A tyrosine stands at the center of this site, its ring exposed among helices and offering both a flat face and a polar hydroxyl. It belongs to the SufBD protein, the target here. Lysines are scattered around it, with a few acids and some greasy patches between them. The binder is a 90-residue helical miniprotein. Nobody measured binding: every structure and every outcome below was computed by a prediction model.

Target, SufBD protein: MENITELIEKLYSKDDKAAYKALQLLEAESEKSNDVYKFFDRFVELIEDSNSYRRTRGIILIAVNAKWDTENKIDEIIDEYLKHILDEKPITSRQCIKVLPNIAKYKPELVEYITEALRKADTKIYKDSMQALVYKDIISALKKIN

Starting design: NKRLKKAVQIIKSMLQNDEPIDDGTFFRVVADADDDDDDDDEDFEDVIDYILDLIQNNVDRGKILAVLDSVDVDDISDEELLKYLKKRFA

Predicted complex (target, then binder):
């Protein structure tokens, strides 16, 4: 297996196939150990990227490492993370919403904060075709958290 | 609209083979549809996401396939396809 640093660099690749493969490998390692968690600051950089796929990859990797967040790094950046509930791109919004229950599971101190952000989200910023999908995801996430 | 055509063909194949989908399927489809042109239409991602959501909500796969077969993807924009899908499945 490529080392974790090489995999993280591939998350920035314009080659979506290489980036997707790297994401899969990083997720799998995150299930087994806290080795990927040690690169948390790189995922924070990803969620600030102008590219929606890079933002989504960072959002996912932060969430799958919630169980390892003994340093409470998620707590420190939660305001920036929750902005992606209404990300500019609907696909990133939906992925953020879908993984929030996992963060709530391992970070009970953040549950009310996450819940409030989900309830306040106004999906009217999206075109008609996507509003219902995002709204449905919000409702589903609220059910899973509560 | 090469990338959309590739992505739609990948999804049609998944439907024909009765393949399961999950939360990672979106990224697999866009990765496999990657093309030299790299033109991401604003609505490309929304089209793919909408179709996968239909599948995930157990909309009849035969109906989805028939609707996708009824459209000439080369002659339709991503926005037009998205509106057509919403009209057919709303």
């Amino acid at each position: 297996m490529e080392n974790i640093t090489e995999l993280i660099e591939k998350l920035y690749s314009k080659d979506d196939k290489a980036a997707y493969k790297a994401l899969q490998l990083l997720e799998a390692e995150s299930e087994k150990s806290n080795d990927v968690y040690k690169f948390f600051d790189r995922f924070v950089e990803l969620i600030e990227d102008s590219n929606s796929y890079r933002r989504t990859r960072g959002i996912i990797l932060i969430a799958v490492n919630a169980k390892w967040d003994t340093e409470n790094k998620i707590d420190e950046i939660i305001d920036e993370y929750l902005k992606h509930i209404l990300d500019e791109k609907p696909i990133t919004s939906r992925q953020c919403i879908k993984v929030l229950p996992n963060i709530a599971k391992y970070k009970p101190e953040l549950v009310e904060y996450i819940t409030e952000a989900l309830r306040k989200a106004d999906t009217k910023i999206y075109k008609d075709s996507m509003q219902a999908l995002v709204y449905k995801d919000i409702i589903s996430a609220l059910k899973k958290i509560n | 609209n090469k990338r959309l055509k590739k992505a739609v063909q990948i999804i049609k194949s998944m439907l024909q083979n009765d393949e399961p989908i999950d939360d990672g399927t979106f990224f697999r489809v866009v990765a496999d549809a990657d093309d030299d042109d790299d033109d991401d239409d604003e609505d490309f991602e929304d089209v793919i996401d909408y179709i996968l959501d239909l599948i995930q909500n157990n909309v009849d796969r035969g109906k989805i396939l028939a609707v996708l077969d009824s459209v000439d993807v080369d002659d339709i924009s991503d926005e037009e396809l998205l509106k057509y899908l919403k009209k057919r499945f709303a």

The tyrosine is Y53 of the target. In the starting design, the binder's F27 packed against it and E45 both hydrogen-bonded to it and lay against it. Around this center, binder acids D43 and D46 paired with target K127, D49 with R94, and D53 with R94 and K136. Binder R3 paired with target D16. At the far edge, L82 and K86, on the binder's last helix, leaned on S129. This was the first incumbent, the design against which a mutant was judged.

The first mutant carried D40P, in a loop, and K86Y, on the last helix. Together the changes were predicted to be strongly advantageous, and both were carried forward. K86 had rested on target S129; Y86 covered D128 as well. P40 made only slight contact, with K89 in place of Y53. An aromatic ring probably covers this edge better than a flexible lysine chain, though the proline's share is unknown.

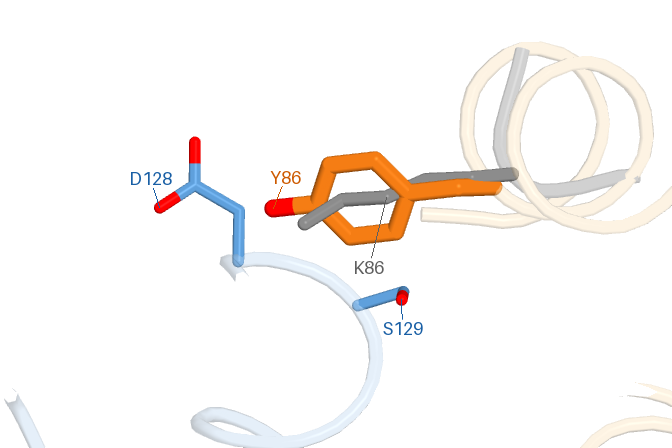
K86Y beside target residues D128 and S129, with the old side chain in gray, the new one in orange and the target in blue. Each close-up shows one of several predicted models, with close polar atoms joined by dashes; the text counts only contacts that most of the models share.

Next came F26W, on helix 2, with N57S, on helix 3. The pair was predicted to be tolerated, with no real shift either way, and the incumbent stayed. W26 kept F26's contacts with Y53 and I91, and S57 gained a hydrogen bond to K136. Against that, E45 lost its hydrogen bond to Y53. One aromatic replacing another probably preserved the greasy contact.

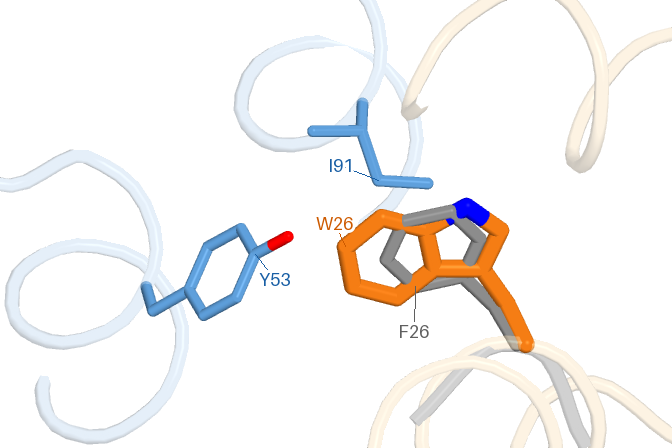
F26W beside target residues Y53 and I91.

D37P, in a loop, was then joined to Y50R, on helix 3. This mutant was predicted to be severely damaging and was dropped. Y50 had packed on S129 and L133; R50 kept only L133. P37 touched K14, but F26 and F27 both lost Y53. Arginine has no aromatic ring to lay on this surface, which may account for part of the loss.

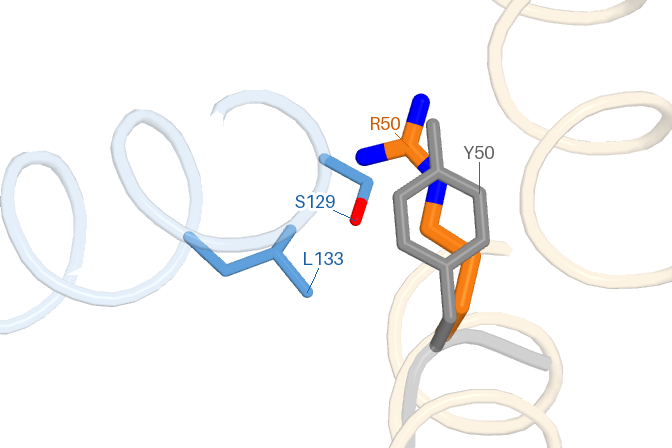
Y50R beside target residues S129 and L133.

Position 50 changed again in a mutant pairing Y50Q with N57V. Severe damage was predicted, and neither change was kept. The model no longer placed the binder with confidence, so there are no new contacts to compare. Glutamine, like arginine, lacks tyrosine's ring, a plausible reason, but N57V may have contributed.

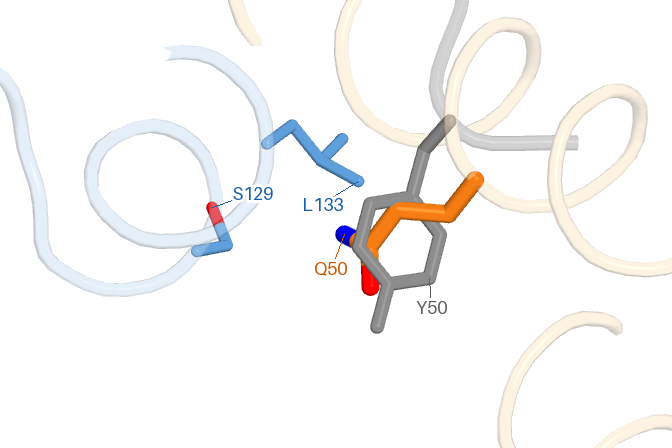
Y50Q beside target residues S129 and L133.

E42D, on helix 3, was tried with Y86W. Both were predicted to be tolerated, about level with the incumbent, which was retained. E42 had packed on K89 and P90; D42 gave up P90 but formed a salt bridge with K89. W86 rested on D128 and S129 just as Y86 had. Each change conserved the character of its side chain, acidic in one case and aromatic in the other, which probably explains the small effect.

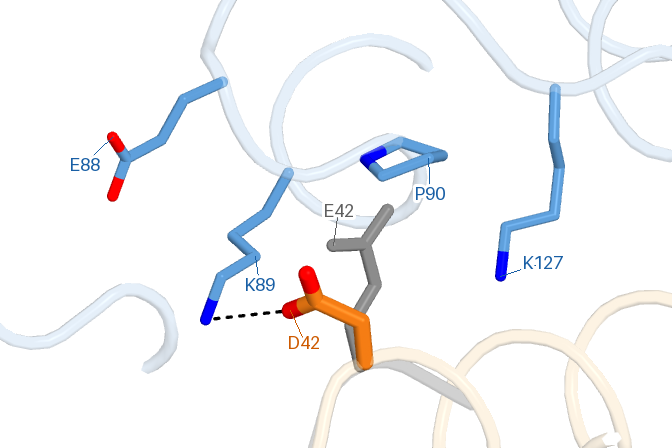
E42D beside target residues E88, K89, P90 and K127.

The following mutant combined R28Y, on helix 2, with Y86R. It was predicted to be severely damaging, and the incumbent stood. Y28 still packed on target Y20, as R28 had, whereas R86 kept S129 and lost D128. Binder F27 also let go of Y20, and E45 no longer packed on Y53. Losing the ring at position 86 may have mattered, but the two changes were not separated.

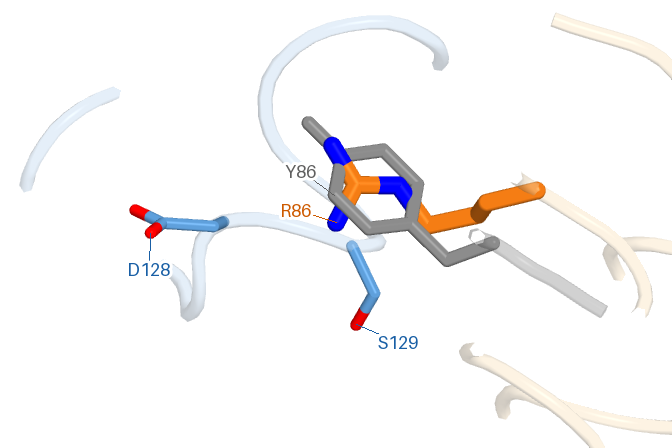
Y86R beside target residues D128 and S129.

D32E, on helix 2, and E45D, on helix 3, formed the next pair. They were predicted to be advantageous, by a clear but not large margin, and both were carried forward. D45 kept the hydrogen bond and packing that E45 had made with Y53, and added a salt bridge to K89. E32 made no steady contact, where D32 had only brushed K17. The added charge pairing is a likely contributor.

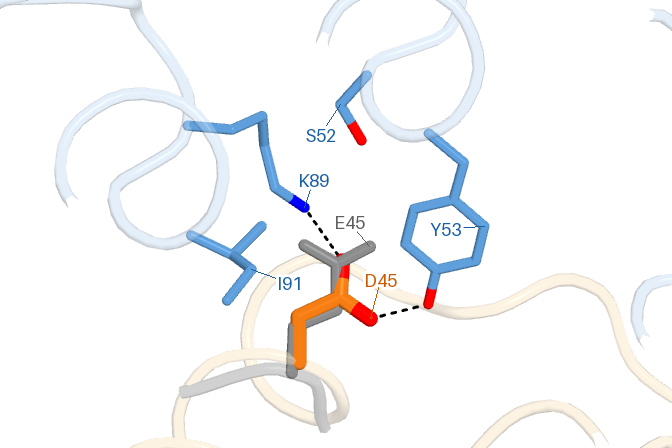
E45D beside target residues S52, Y53, K89 and I91.

R3K, on helix 1, F26W and F44T, on helix 3, came together next. The combination was predicted to be damaging, and none of it was kept. K3 exchanged R3's salt bridge with D16 for a hydrogen bond to Y53, W26 repeated F26's contacts, and T44 lost a slight touch on Y53. D23's backbone hydrogen bond to Q95 also vanished. The loss cannot be assigned to any one change.

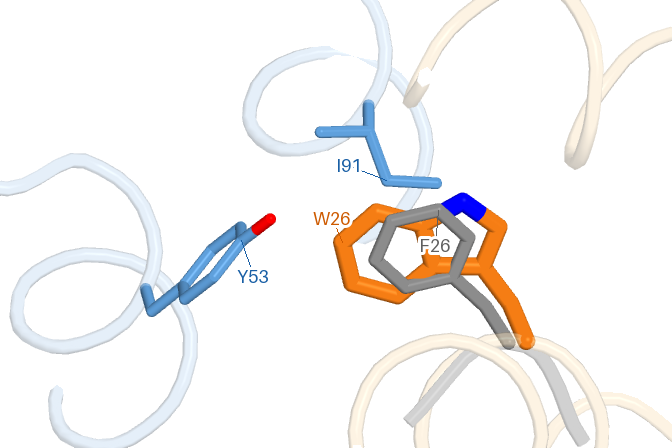
F26W beside target residues Y53 and I91.

A31E, on helix 2, was then paired with D45W. Severe damage was predicted, so the incumbent remained. E31 kept K17 but lost Y20. W45 still hydrogen-bonded to Y53 and reached I91, yet it gave up the salt bridge with K89, and D23 lost its contacts with Q95 and K98. Tryptophan carries no charge to answer the lysine, which may be why its extra greasy contact did not compensate.

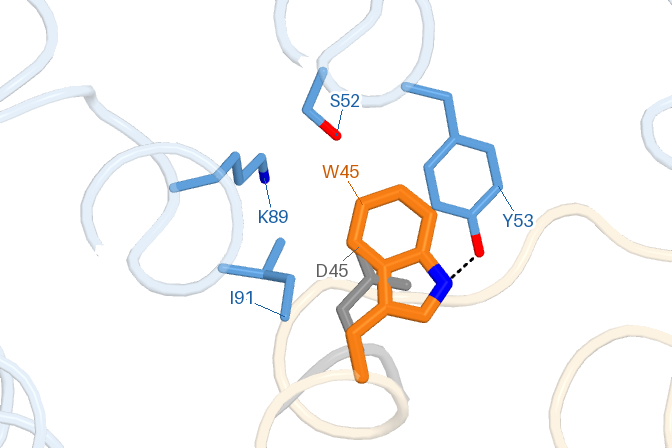
D45W beside target residues S52, Y53, K89 and I91.

D45E and Y86K were tested as a pair. They were predicted to be severely damaging, and neither was adopted. The model lost confidence in where the binder sat, leaving no reliable contacts to read. Glutamate had occupied position 45 in an earlier incumbent that held Y86, so the lost ring is the likelier problem, although the pair does not prove it.

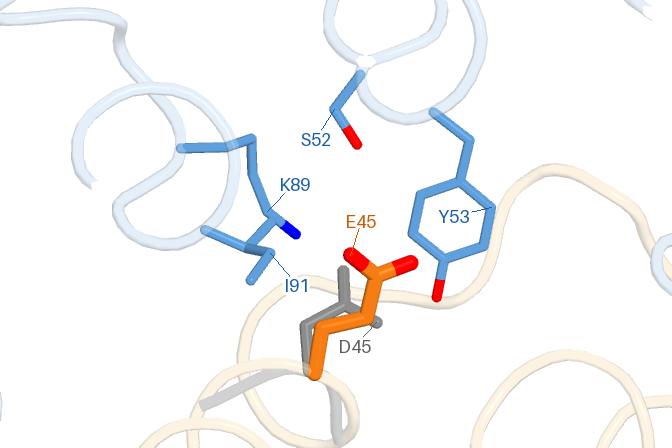
D45E laid onto the earlier design's position, beside target residues S52, Y53, K89 and I91.

Three changes followed together: I21V and D38G, both in loops, and D46N, on helix 3. They were predicted to be advantageous, again by a clear margin, and all three were carried forward. N46 still packed on M130 but lost D46's salt bridge with K127. Elsewhere, R3 gained a hydrogen bond to Y53, F27 reached L23, and D39 paired with K14. V21 made no steady contact and G38 only a faint one, so the contacts do not show which change helped.

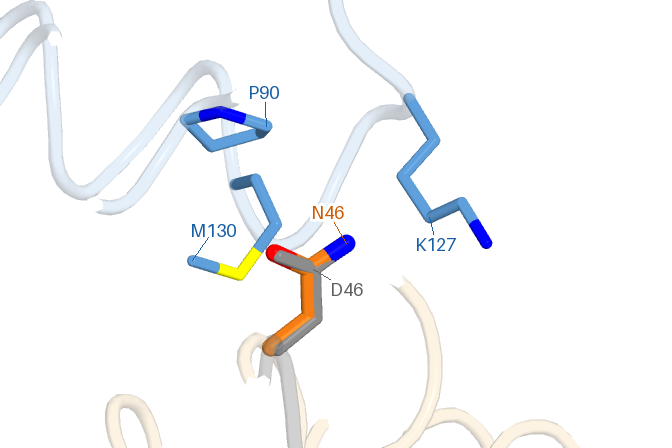
D46N beside target residues P90, K127 and M130.

E42D returned with N57E. The mutant was predicted to be tolerated, neither gaining nor losing appreciably, and the incumbent was kept. D42 held the salt bridge with K89 but lost P90. E57 gained a salt bridge with K136, while E79 lost one with K127. Acid replaced acid at position 42, and elsewhere one charge pair was exchanged for another, which may explain the balance.

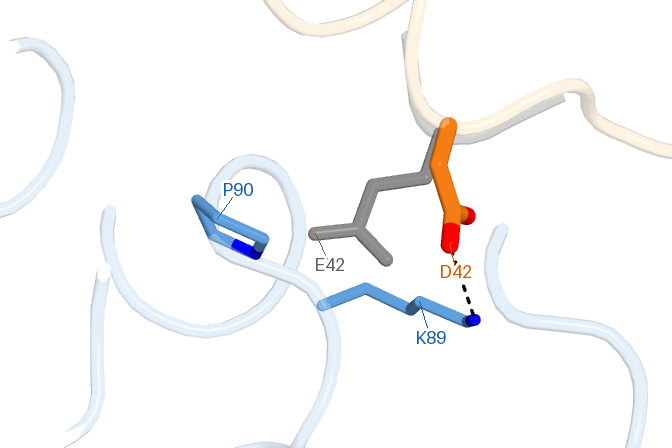
E42D beside target residues K89 and P90.

E42R was next combined with D53A, also on helix 3. Damage was predicted, plain rather than extreme, and both changes were dropped. R42 lost all steady contact with K89 and P90. A53 still packed on L133 but could no longer pair with R94 and K136. Removing acids that faced basic target residues is a reasonable explanation, with the shares unresolved.

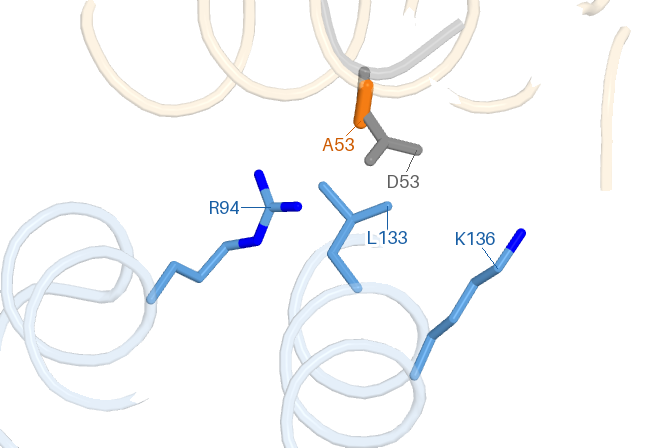
D53A beside target residues R94, L133 and K136.

D23S, in a loop, D43F and D45E, both on helix 3, made up another mutant. It was predicted to be severely damaging and went no further. S23 lost the salt bridge with K98 and the backbone hydrogen bond to Q95; F43 packed on K127 instead of pairing with it. E45 kept D45's contacts with Y53. The two missing charge pairs are the most visible losses.

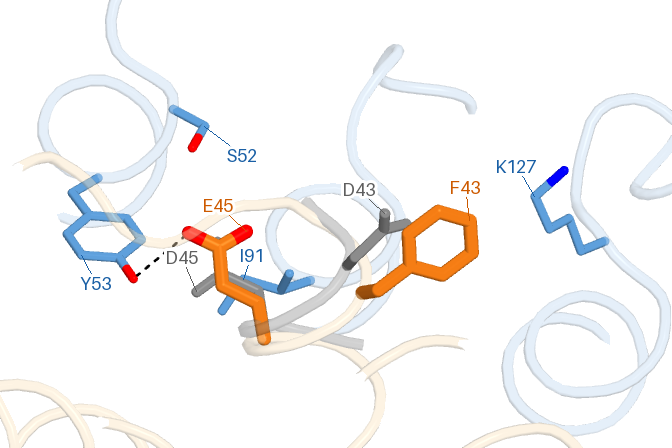
D45E and D43F beside target residues S52, Y53, I91 and K127.

G38W, E42W and L82M, the last on helix 5, were then introduced together. This mutant was predicted to be damaging, and the incumbent held. W42 packed on E88, K89 and P90 but lost E42's salt bridge with K89. M82 kept S129 and lost M130, and W38 found no steady contact. More surface contact at position 42 probably did not replace the missing charge.

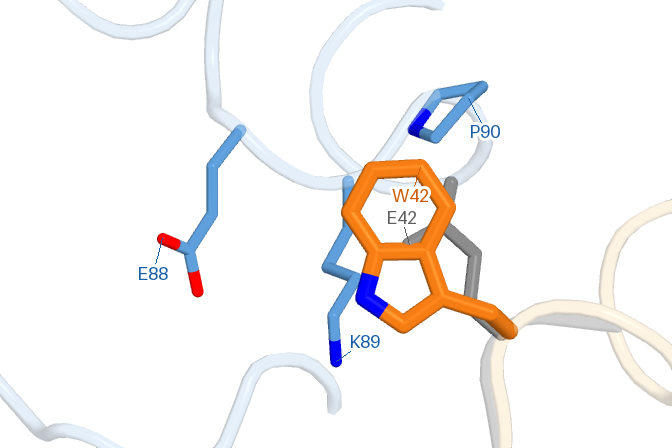
E42W beside target residues E88, K89 and P90.

D23N, R28F and N46W came as another trio. The prediction was severely damaging, and none was retained. N23 kept the backbone hydrogen bond to Q95 but lost the salt bridge with K98. F28 still packed on Y20. W46 spread over P90, S129, M130 and L133, far more than N46's single contact with M130, yet R3 lost Y53 and F27 lost L23. A bulky ring may have disturbed the surrounding fit.

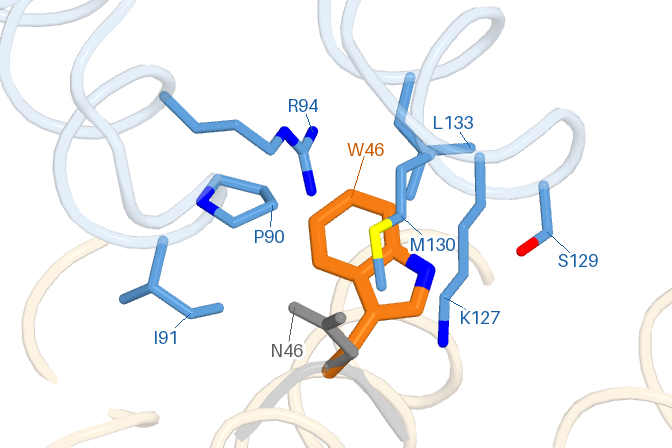
N46W beside target residues P90, I91, R94, K127, S129, M130 and L133.

D45K was paired with L82M. The two were predicted to be severely damaging, and the incumbent was left unchanged. K45 still packed on Y53, but its hydrogen bond went to S52 instead. M82 lost M130, R3 lost Y53, and D23 lost its contacts with Q95 and K98. Placing a positive charge in a lysine-rich area is a likely fault, though L82M was not tested alone.

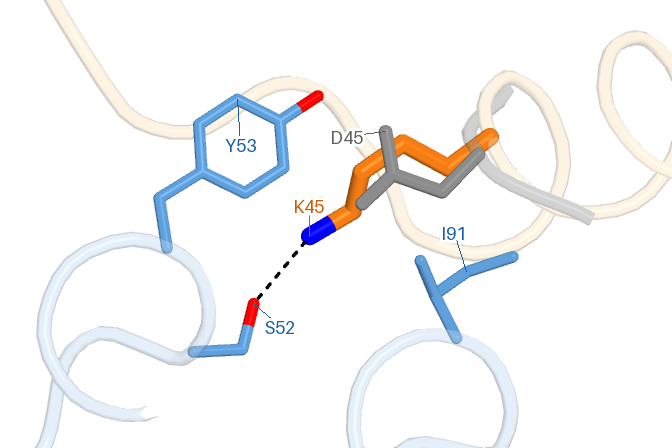
D45K beside target residues S52, Y53 and I91.

The best design overall was therefore the incumbent that took up I21V, D38G and D46N, on top of D40P, K86Y, D32E and E45D. It was predicted to be far better than the start.

Final design: NKRLKKAVQIIKSMLQNDEPVDDGTFFRVVAEADDDDGDPDEDFDNVIDYILDLIQNNVDRGKILAVLDSVDVDDISDEELLKYLYKRFA

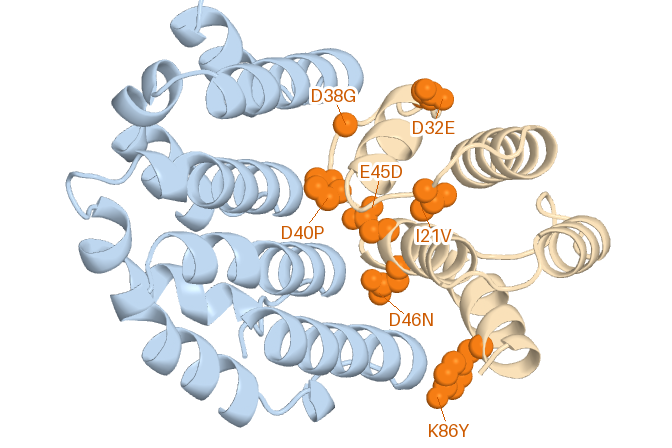
The whole final complex, with the target in pale blue, the binder in pale orange and the side chains that differ from the start as orange spheres.

What the predictions favor is a binder that surrounds Y53 with aromatic and polar contacts and meets the target's basic residues with acids. F26 and F27 supply the greasy part; tryptophan at 26 was tolerated once, and its other test was confounded by companion changes. Position 45 favors a short acid beside Y53. Glutamate worked there earlier, but tryptophan and lysine appeared only in severely damaged mutants.

Acids also suit position 42, facing K89, where aspartate and glutamate were nearly interchangeable while arginine and tryptophan came with losses. D23 facing K98, D43 facing K127, and D53 facing R94 and K136 look worth keeping, though each was tested only alongside other changes. Charge pairing is not a universal rule: D46N gave up a salt bridge within an advantageous trio.

At the far edge, position 86 favors an aromatic side chain over D128 and S129, since tyrosine and tryptophan fared alike and both basic replacements accompanied severe damage. Y50 likewise seems to need its ring against S129 and L133. The changes to avoid are basic residues facing the target's lysines, uncharged replacements for well-paired acids, and bulk added at position 46 merely to gain contact.